Engineer: Which surface of the target does this nanobody cover?

Analyst: It covers a helix with both nonpolar and charged side chains, plus neighbouring loops and strands, on an exonuclease domain-containing protein from Rhizoctonia solani. Every structure and binding change here is a computer prediction, not a measurement.

Engineer: Numbering runs sequentially along each chain, with no antibody scheme.

The target is MHPYSAASTSLIPSKTPLAVPPKYYSPERYRGLSCLAVGAGAGGSVNMLAKVIIVDYWGNAMLDTFVRPTEPVIDYRTAQTKITDEDLDGPQALPFAIVQARVIELISGYIIIGHSLWNDLSVLGIG

The starting nanobody is DVQLQASGGGSVQAGGSLRLSCVASQNLSRFPDVGWYRQVPGSQRERVALIFKTMIDYAGSVEGRFTISRDNAKNSIYLQMNNLKPEDSAVYYCRAAKERDYWGQGTQVTVSS

A model of the two together, with the target as the first chain:
């Protein structure tokens, strides 16, 4: 339980919405999400999910997988992603539907940390 | 925690069959993600087959020849391997996962030509 200090509430002007106090959650409530995408569609301009990593608060991998393409890959973006055709066509790539379902299972009800999460959720088809 | 005990490996001639079993020490039904993996010395462990909830996927090299199944009442995961080839020779490991994964100790499969 994290009680407010009186100082944090007394400094907010009356017309401004009150600042939401920081919540302190136990470490197990946090999970990290990171995705890599390759290019699909005309000119390779459409982002298609190619790799997903989910970690717990301590950095332990809970999911770390390549994703089998659902459309032809036009641009692997290998210079940035280091992803090759062998990664995505290989036996270790998981079908998109299985990846999506597992990601939903792993993030539902948790505080998700990541960079540009809206982009990651978009290529996952979640949000 | 769960402990997984893999068995059923052995030596067989090409074209033969083996059935691997993996018994969990506690309620297997709590794990939506179960699978079989294999490893040749000096290589990374590779996925052979998995069940995630109701979805099943096989590595392309074994599709049509291998069948994964689970029996929650017996706390067991199975891999039926038919039409075995020398390239199927490896140590086979079972896996069960939810938030973290648990692995069996492995069972050796050796296929001679």
């Amino acid at each position: 339980m994290h009680p407010y200090s009186a100082a944090s509430t007394s400094l907010i002007p009356s017309k401004t919405p009150l600042a939401v106090p920081p919540k302190y959650y136990s470490p197990e409530r946090y999970r990290g999400l990171s995705c890599l995408a390759v290019g699909a569609g005309a000119g390779g301009s459409v982002n298609m999910l190619a790799k997903v990593i989910i970690v717990d608060y301590w950095g332990n991998a809970m999911l770390d997988t390549f994703v089998r393409p659902t459309e032809p890959v036009i641009d692997y973006r290998t210079a940035q992603t280091k992803i090759t055709d062998e990664d995505l066509d290989g036996p270790q790539a998981l079908p998109f539907a299985i990846v999506q379902a597992r990601v939903i299972e792993l993030i539902s009800g948790y505080i998700i940390i990541g960079h540009s999460l809206w982009n990651d959720l978009s290529v996952l088809g979640i949000g | 925690d769960v402990q997984l005990q893999a068995s059923g490996g052995g030596s067989v001639q090409a074209g033969g069959s083996l059935r691997l079993s993996c018994v969990a020490s506690q309620n297997l039904s709590r794990f939506p993600d179960v699978g079989w993996y294999r490893q040749v010395p000096g290589s990374q462990r590779e996925r052979v087959a998995l069940i995630f909830k109701t979805m099943i996927d096989y590595a392309g090299s074994v599709e049509g020849r291998f069948t994964i199944s689970r029996d929650n009442a017996k706390n067991s995961i199975y891999l039926q391997m038919n039409n075995l080839k020398p390239e199927d020779s490896a140590v086979y490991y079972c896996r069960a996962a939810k938030e973290r994964d648990y692995w069996g100790q492995g069972t050796q499969v050796t296929v001679s030509s």

Take D33E/E99D. The binder's D33, in CDR1, forms a salt bridge with target R102. Its E99, in CDR3, pairs with target R31 and hydrogen-bonds to Y110. Is this variant predicted to bind worse?

Analyst: No, better, and it becomes the parent sequence. E33 keeps its salt bridge and also rests against R102. D99 holds R31 but trades Y110 for contact with target M62, while binder L50 meets target I98. Each acid's length may suit its partner better, though the swaps can't be judged separately.

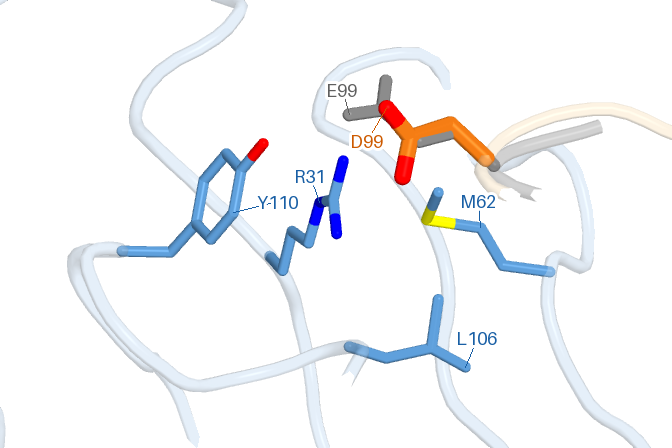
E99D beside target R31, M62, L106 and Y110, with the old side chain gray, the new one orange and target residues blue. These views use one predicted model apiece and draw its polar contacts as dashes; the discussion ignores those that don't recur across predictions.

Engineer: F52, in CDR2, lies against A101 and R102 on the target helix. Weaker or stronger in the model: the binder with F52I?

Analyst: Much weaker, with no reliable binding pose. Isoleucine is hydrophobic too, but its branched shape probably can't replace a flat ring against the helix.

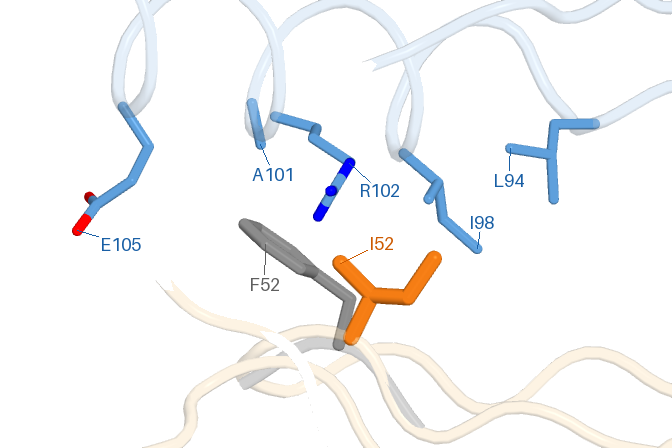
F52I overlaid on the parent pose, near target I98, A101, R102 and E105.

Engineer: In CDR2, D57 pairs with target R68 and touches P95. In CDR3, A97 only grazes target R102. Which better describes D57R/A97G: a stronger predicted binder than the parent sequence, or a weaker one?

Analyst: A far weaker one, which the model can't place with confidence. Arginine facing R68 would turn attraction into repulsion, and glycine may loosen CDR3.

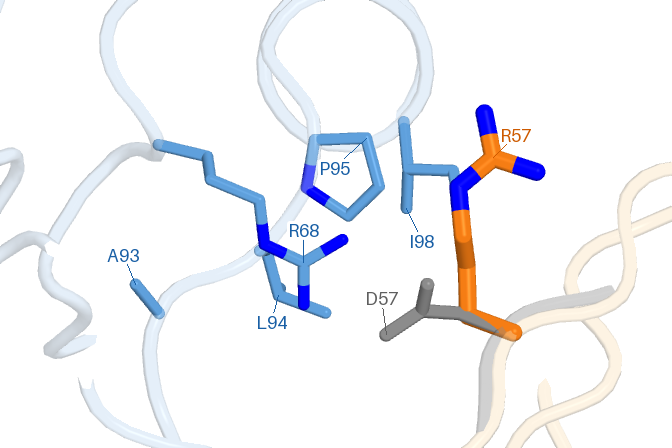
D57R superimposed on the parent pose, near target R68, P95 and I98.

Engineer: Neither P32 in CDR1 nor D101 in CDR3 touches the target consistently. What's the predicted binding outcome of P32H/D101A?

Analyst: An improvement, so both swaps carry forward. H32 lies against target E105 and hydrogen-bonds to it, and binder F52 now reaches E105 too. The binder's A101 makes no lasting contact. That points toward histidine, which can donate a hydrogen bond where proline cannot, but the design doesn't isolate it.

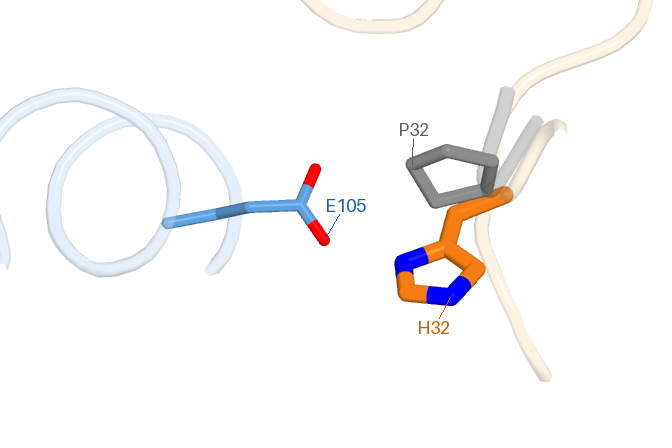
P32H beside target E105.

Engineer: F52 now touches target I98, A101, R102 and E105. Would F52L be expected to bind better or worse than the parent sequence?

Analyst: Far worse, with no dependable pose. As with isoleucine, being hydrophobic seems insufficient without the ring's broad face.

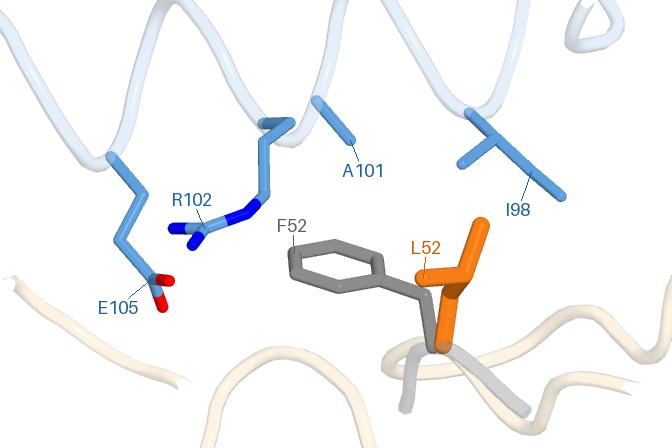
F52L overlaid on the parent pose, near target I98, A101, R102 and E105.

Engineer: K98, in CDR3, hydrogen-bonds to target R102 through its backbone. Is K98Y going to bind worse in the model?

Analyst: Yes, worse. Y98 only brushes R102, binder F52 loses E105, and binder D99 loses its salt bridge to R31. Tyrosine has the same backbone atoms, so its bulk may be shifting the loop.

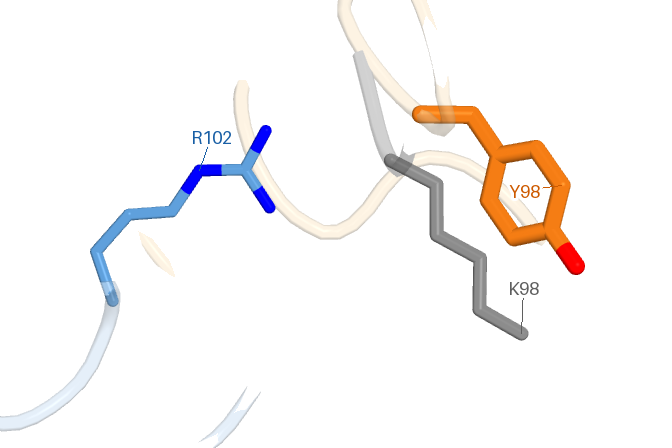
K98Y beside target R102.

Engineer: H32 hydrogen-bonds to target E105, while D99 pairs with target R31 and touches M62. Weaker or stronger, by prediction: H32D/D99E?

Analyst: Much weaker, and no convincing complex emerges. The starting nanobody manages with E99, so suspicion falls on D32, which would put a negative charge beside E105.

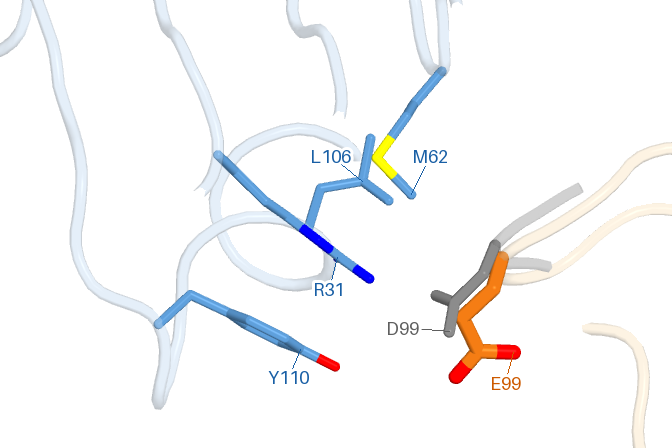
D99E superimposed on the parent pose, near target R31, M62, L106 and Y110.

Engineer: F52 covers the target helix, and D57 meets target R68 and P95. Is F52R/D57E a stronger or weaker predicted binder?

Analyst: A far weaker one, without a trustworthy pose. Arginine removes the ring and brings positive charge near target R102, while glutamate may overreach R68. Either could be responsible.

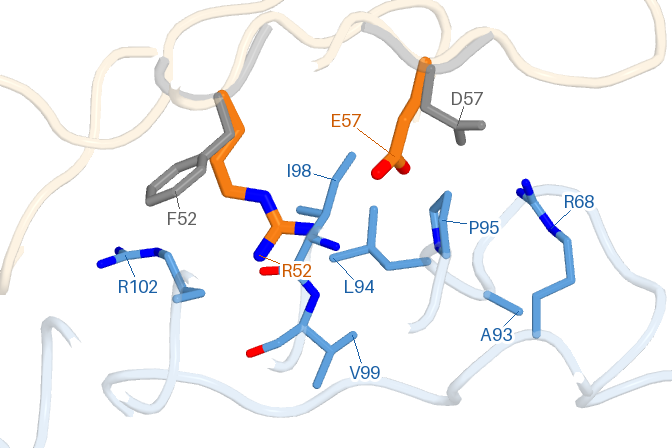
F52R/D57E overlaid on the parent pose, near target R68, P95, I98 and R102.

Engineer: E33 and D57 form salt bridges with target R102 and R68, respectively. What's the computed outcome of E33Q/D57E?

Analyst: A large reduction, and the binder's placement becomes uncertain. Glutamine keeps the length at 33 but drops the charge, while glutamate keeps the charge at 57 but adds length. Both pairings may suffer.

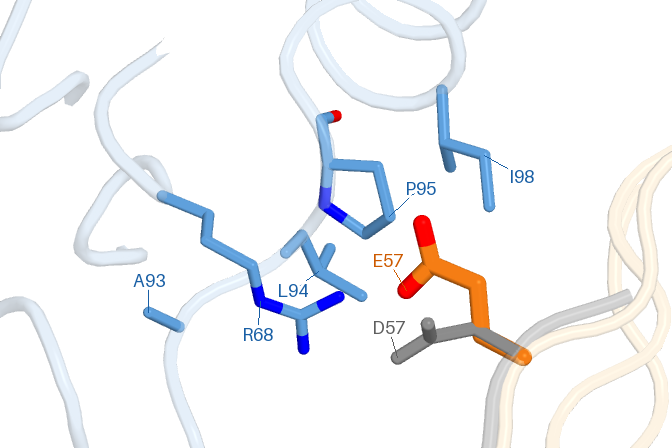
D57E superimposed on the parent pose, near target R68, P95 and I98.

Engineer: R100, in CDR3, has no stable contact with the target. Would R100Y be predicted to bind better or worse?

Analyst: Better, making it the new parent sequence. Y100 hydrogen-bonds to target D56 and lies against D56 and M62. In the framework, R45 gains a backbone hydrogen bond to target Q92 and E46 meets target P91, though R47 stops resting on Q92. Tyrosine likely suits this mixed patch, offering a ring to the methionine and a hydroxyl to the acid.

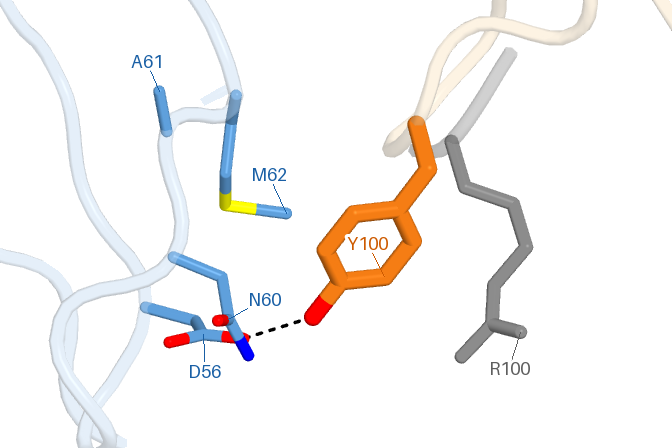
R100Y beside target D56, N60, A61 and M62.

Engineer: The binder's A97 makes only glancing contact with target R102. Is A97P expected to bind worse?

Analyst: Yes, far worse, with no reliable pose. So slight a contact doesn't explain that. Proline may distort the backbone that positions the rest of CDR3.

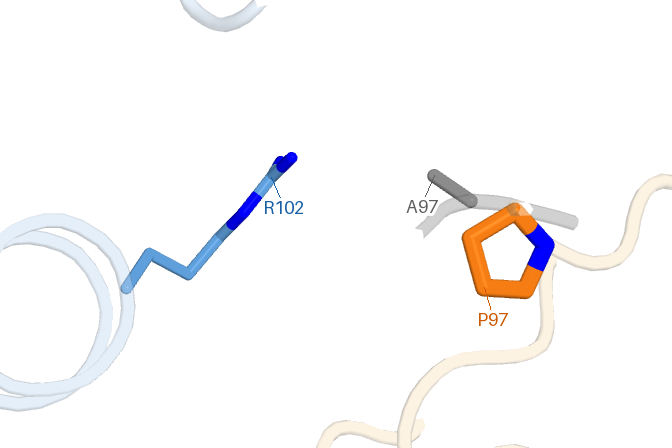
A97P beside target R102.

Engineer: E33 pairs with target R102, and Y100 engages target D56 and M62. Weaker or stronger in the model: E33S/Y100F?

Analyst: Much weaker, and the model settles on no clear arrangement. Serine can't form the salt bridge, and phenylalanine lacks the hydroxyl for D56. Their separate costs are unknown.

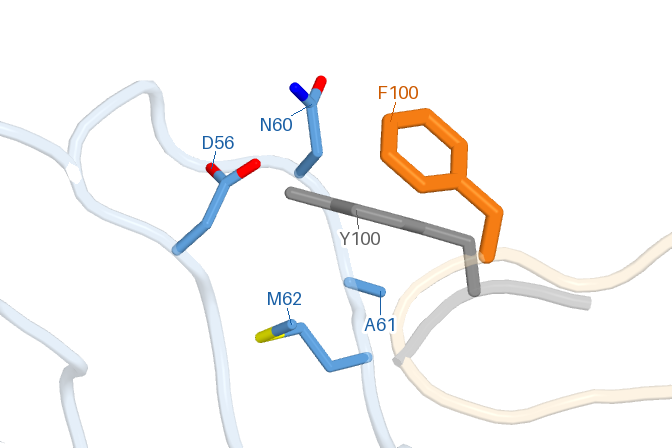
Y100F overlaid on the parent pose, near target D56, N60, A61 and M62.

Engineer: H32 hydrogen-bonds to target E105, and E33 pairs with target R102. Does H32P/E33D make a stronger or weaker predicted binder?

Analyst: A weaker one. D33 keeps the salt bridge, but P32 makes no lasting contact. Losing the bond to E105 is a plausible cause, although the shorter acid may contribute.

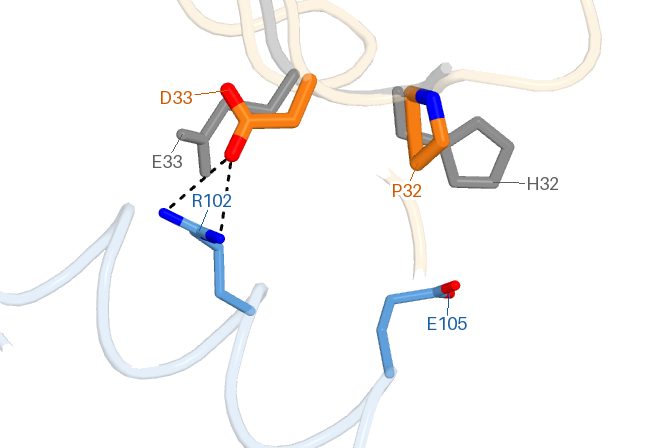
H32P/E33D beside target R102 and E105.

Engineer: Alongside E33's salt bridge to target R102, K53 in CDR2 forms one with target E105. What's the predicted outcome of E33Y/K53R?

Analyst: A large reduction, leaving no credible pose. Arginine preserves the charge at 53, so replacing the acid at 33 with a bulky neutral ring is the likelier cause, though neither swap appears alone.

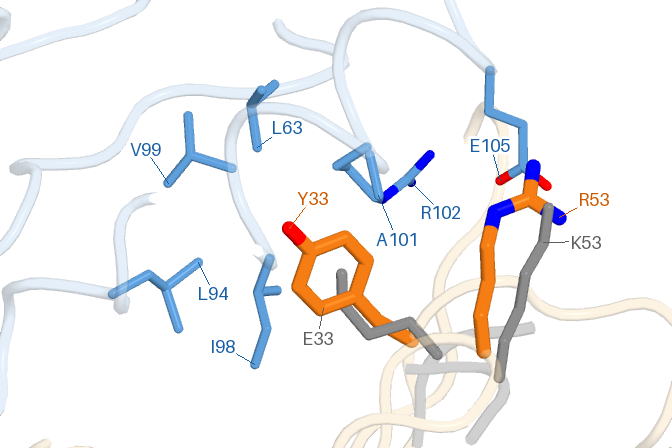
E33Y/K53R superimposed on the parent pose, near target I98, A101, R102 and E105.

Engineer: D57 pairs with target R68 and rests on P95. Would D57N be expected to bind better or worse?

Analyst: Far worse; the model finds no dependable fit. Asparagine is nearly the same size but neutral, so this single swap suggests that the charge facing R68 matters.

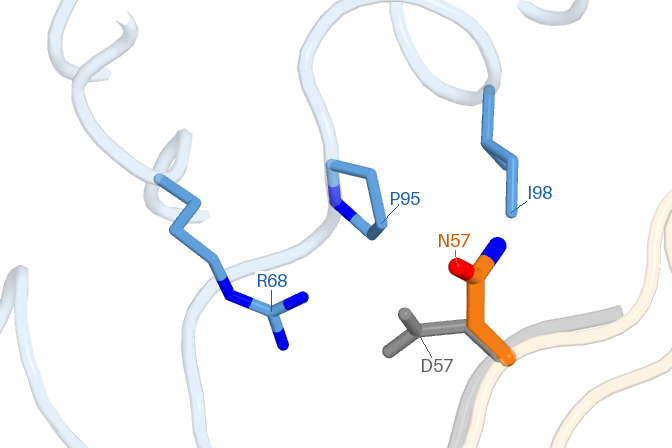
D57N overlaid on the parent pose, near target R68, P95 and I98.

Engineer: E33 pairs with target R102, and D99 with target R31 while touching M62. Is E33D/D99N predicted to bind worse?

Analyst: Yes, worse. D33 retains its salt bridge, N99 still touches M62, and binder L50 picks up target L94. But the link to R31 is now a hydrogen bond without charge pairing. That, the shorter acid at 33, or both may explain the drop.

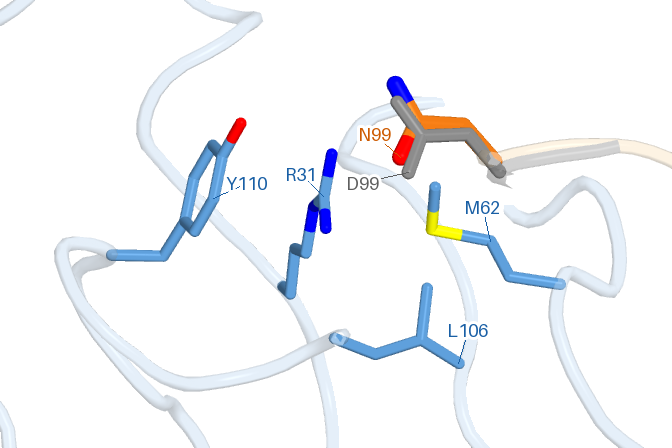
D99N beside target R31, M62, L106 and Y110.

Engineer: F52 lies across target I98, A101, R102 and E105. Weaker or stronger, by prediction: F52Y?

Analyst: Neither, so the parent sequence stays. Y52 still covers I98, A101 and R102, and hydrogen-bonds to E105 and the backbone of A101. However, binder K53 loses its salt bridge to E105. The ring seems to preserve the fit, while the polar gains and loss may cancel.

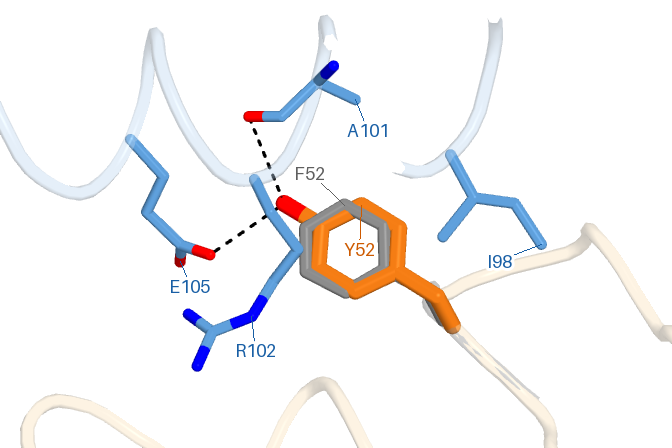
F52Y beside target I98, A101, R102 and E105.

Engineer: The binder's A97 grazes target R102, and D99 engages target R31 and M62. Is A97S/D99V a stronger or weaker predicted binder?

Analyst: A far weaker one. S97 has no consistent contact, and V99 only skims R31 and M62. Binder R47 regains its packing against Q92, but R45 loses Q92, E46 loses P91 and F52 loses E105. Valine can't pair with arginine, which may unsettle the wider interface, though serine could share the blame.

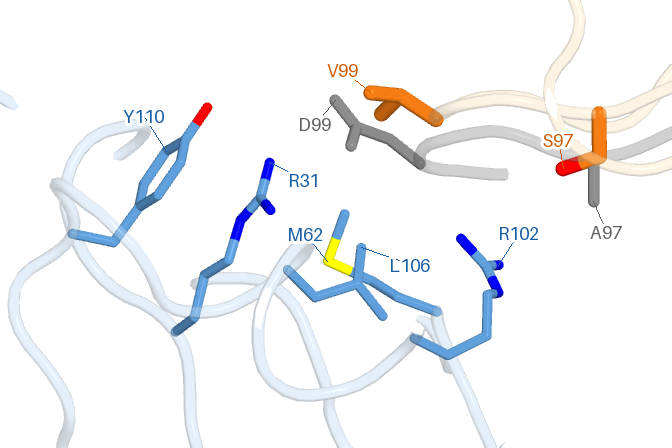
A97S/D99V near target R31, M62, R102, L106 and Y110.

Engineer: Which design comes out best overall?

Analyst: The one carrying P32H/D33E/E99D/R100Y/D101A. It is predicted to bind far better than the start, with a confidently modelled interface.

Its sequence is DVQLQASGGGSVQAGGSLRLSCVASQNLSRFHEVGWYRQVPGSQRERVALIFKTMIDYAGSVEGRFTISRDNAKNSIYLQMNNLKPEDSAVYYCRAAKDYAYWGQGTQVTVSS

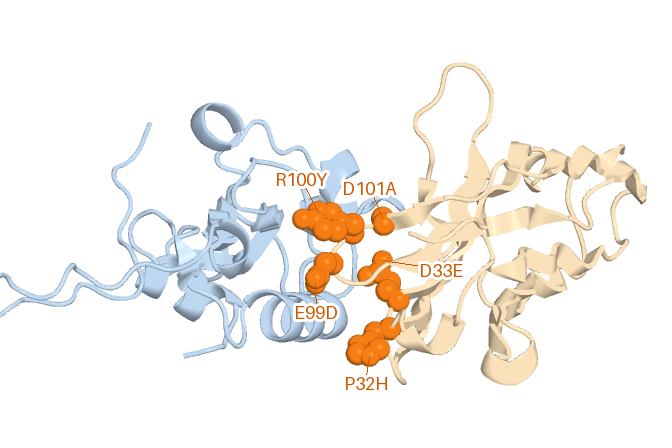
The whole final complex, with the target pale blue, the binder pale orange and side chains that differ from the start as orange spheres.

Engineer: So what does this target want from a binder?

Analyst: The predictions favor an aromatic ring, phenylalanine or tyrosine, at binder position 52 against the helix, with L50 and M55 nearby on target I98. Around that patch, they favor acids facing the target's arginines: E33 for R102, D57 for R68 and D99 for R31. The need for charge is clearest at 57, while the preferred lengths rest on paired swaps. H32 and K53 complement target E105, Y100 suits target D56 and M62, and framework residues 45 to 47 meet the target loop from P91 to L94.

They disfavor aliphatic replacements at 52, proline at 97 and tyrosine at 98. Designs that neutralize those acids, or put a like charge opposite target R68 or E105, are also predicted to bind worse.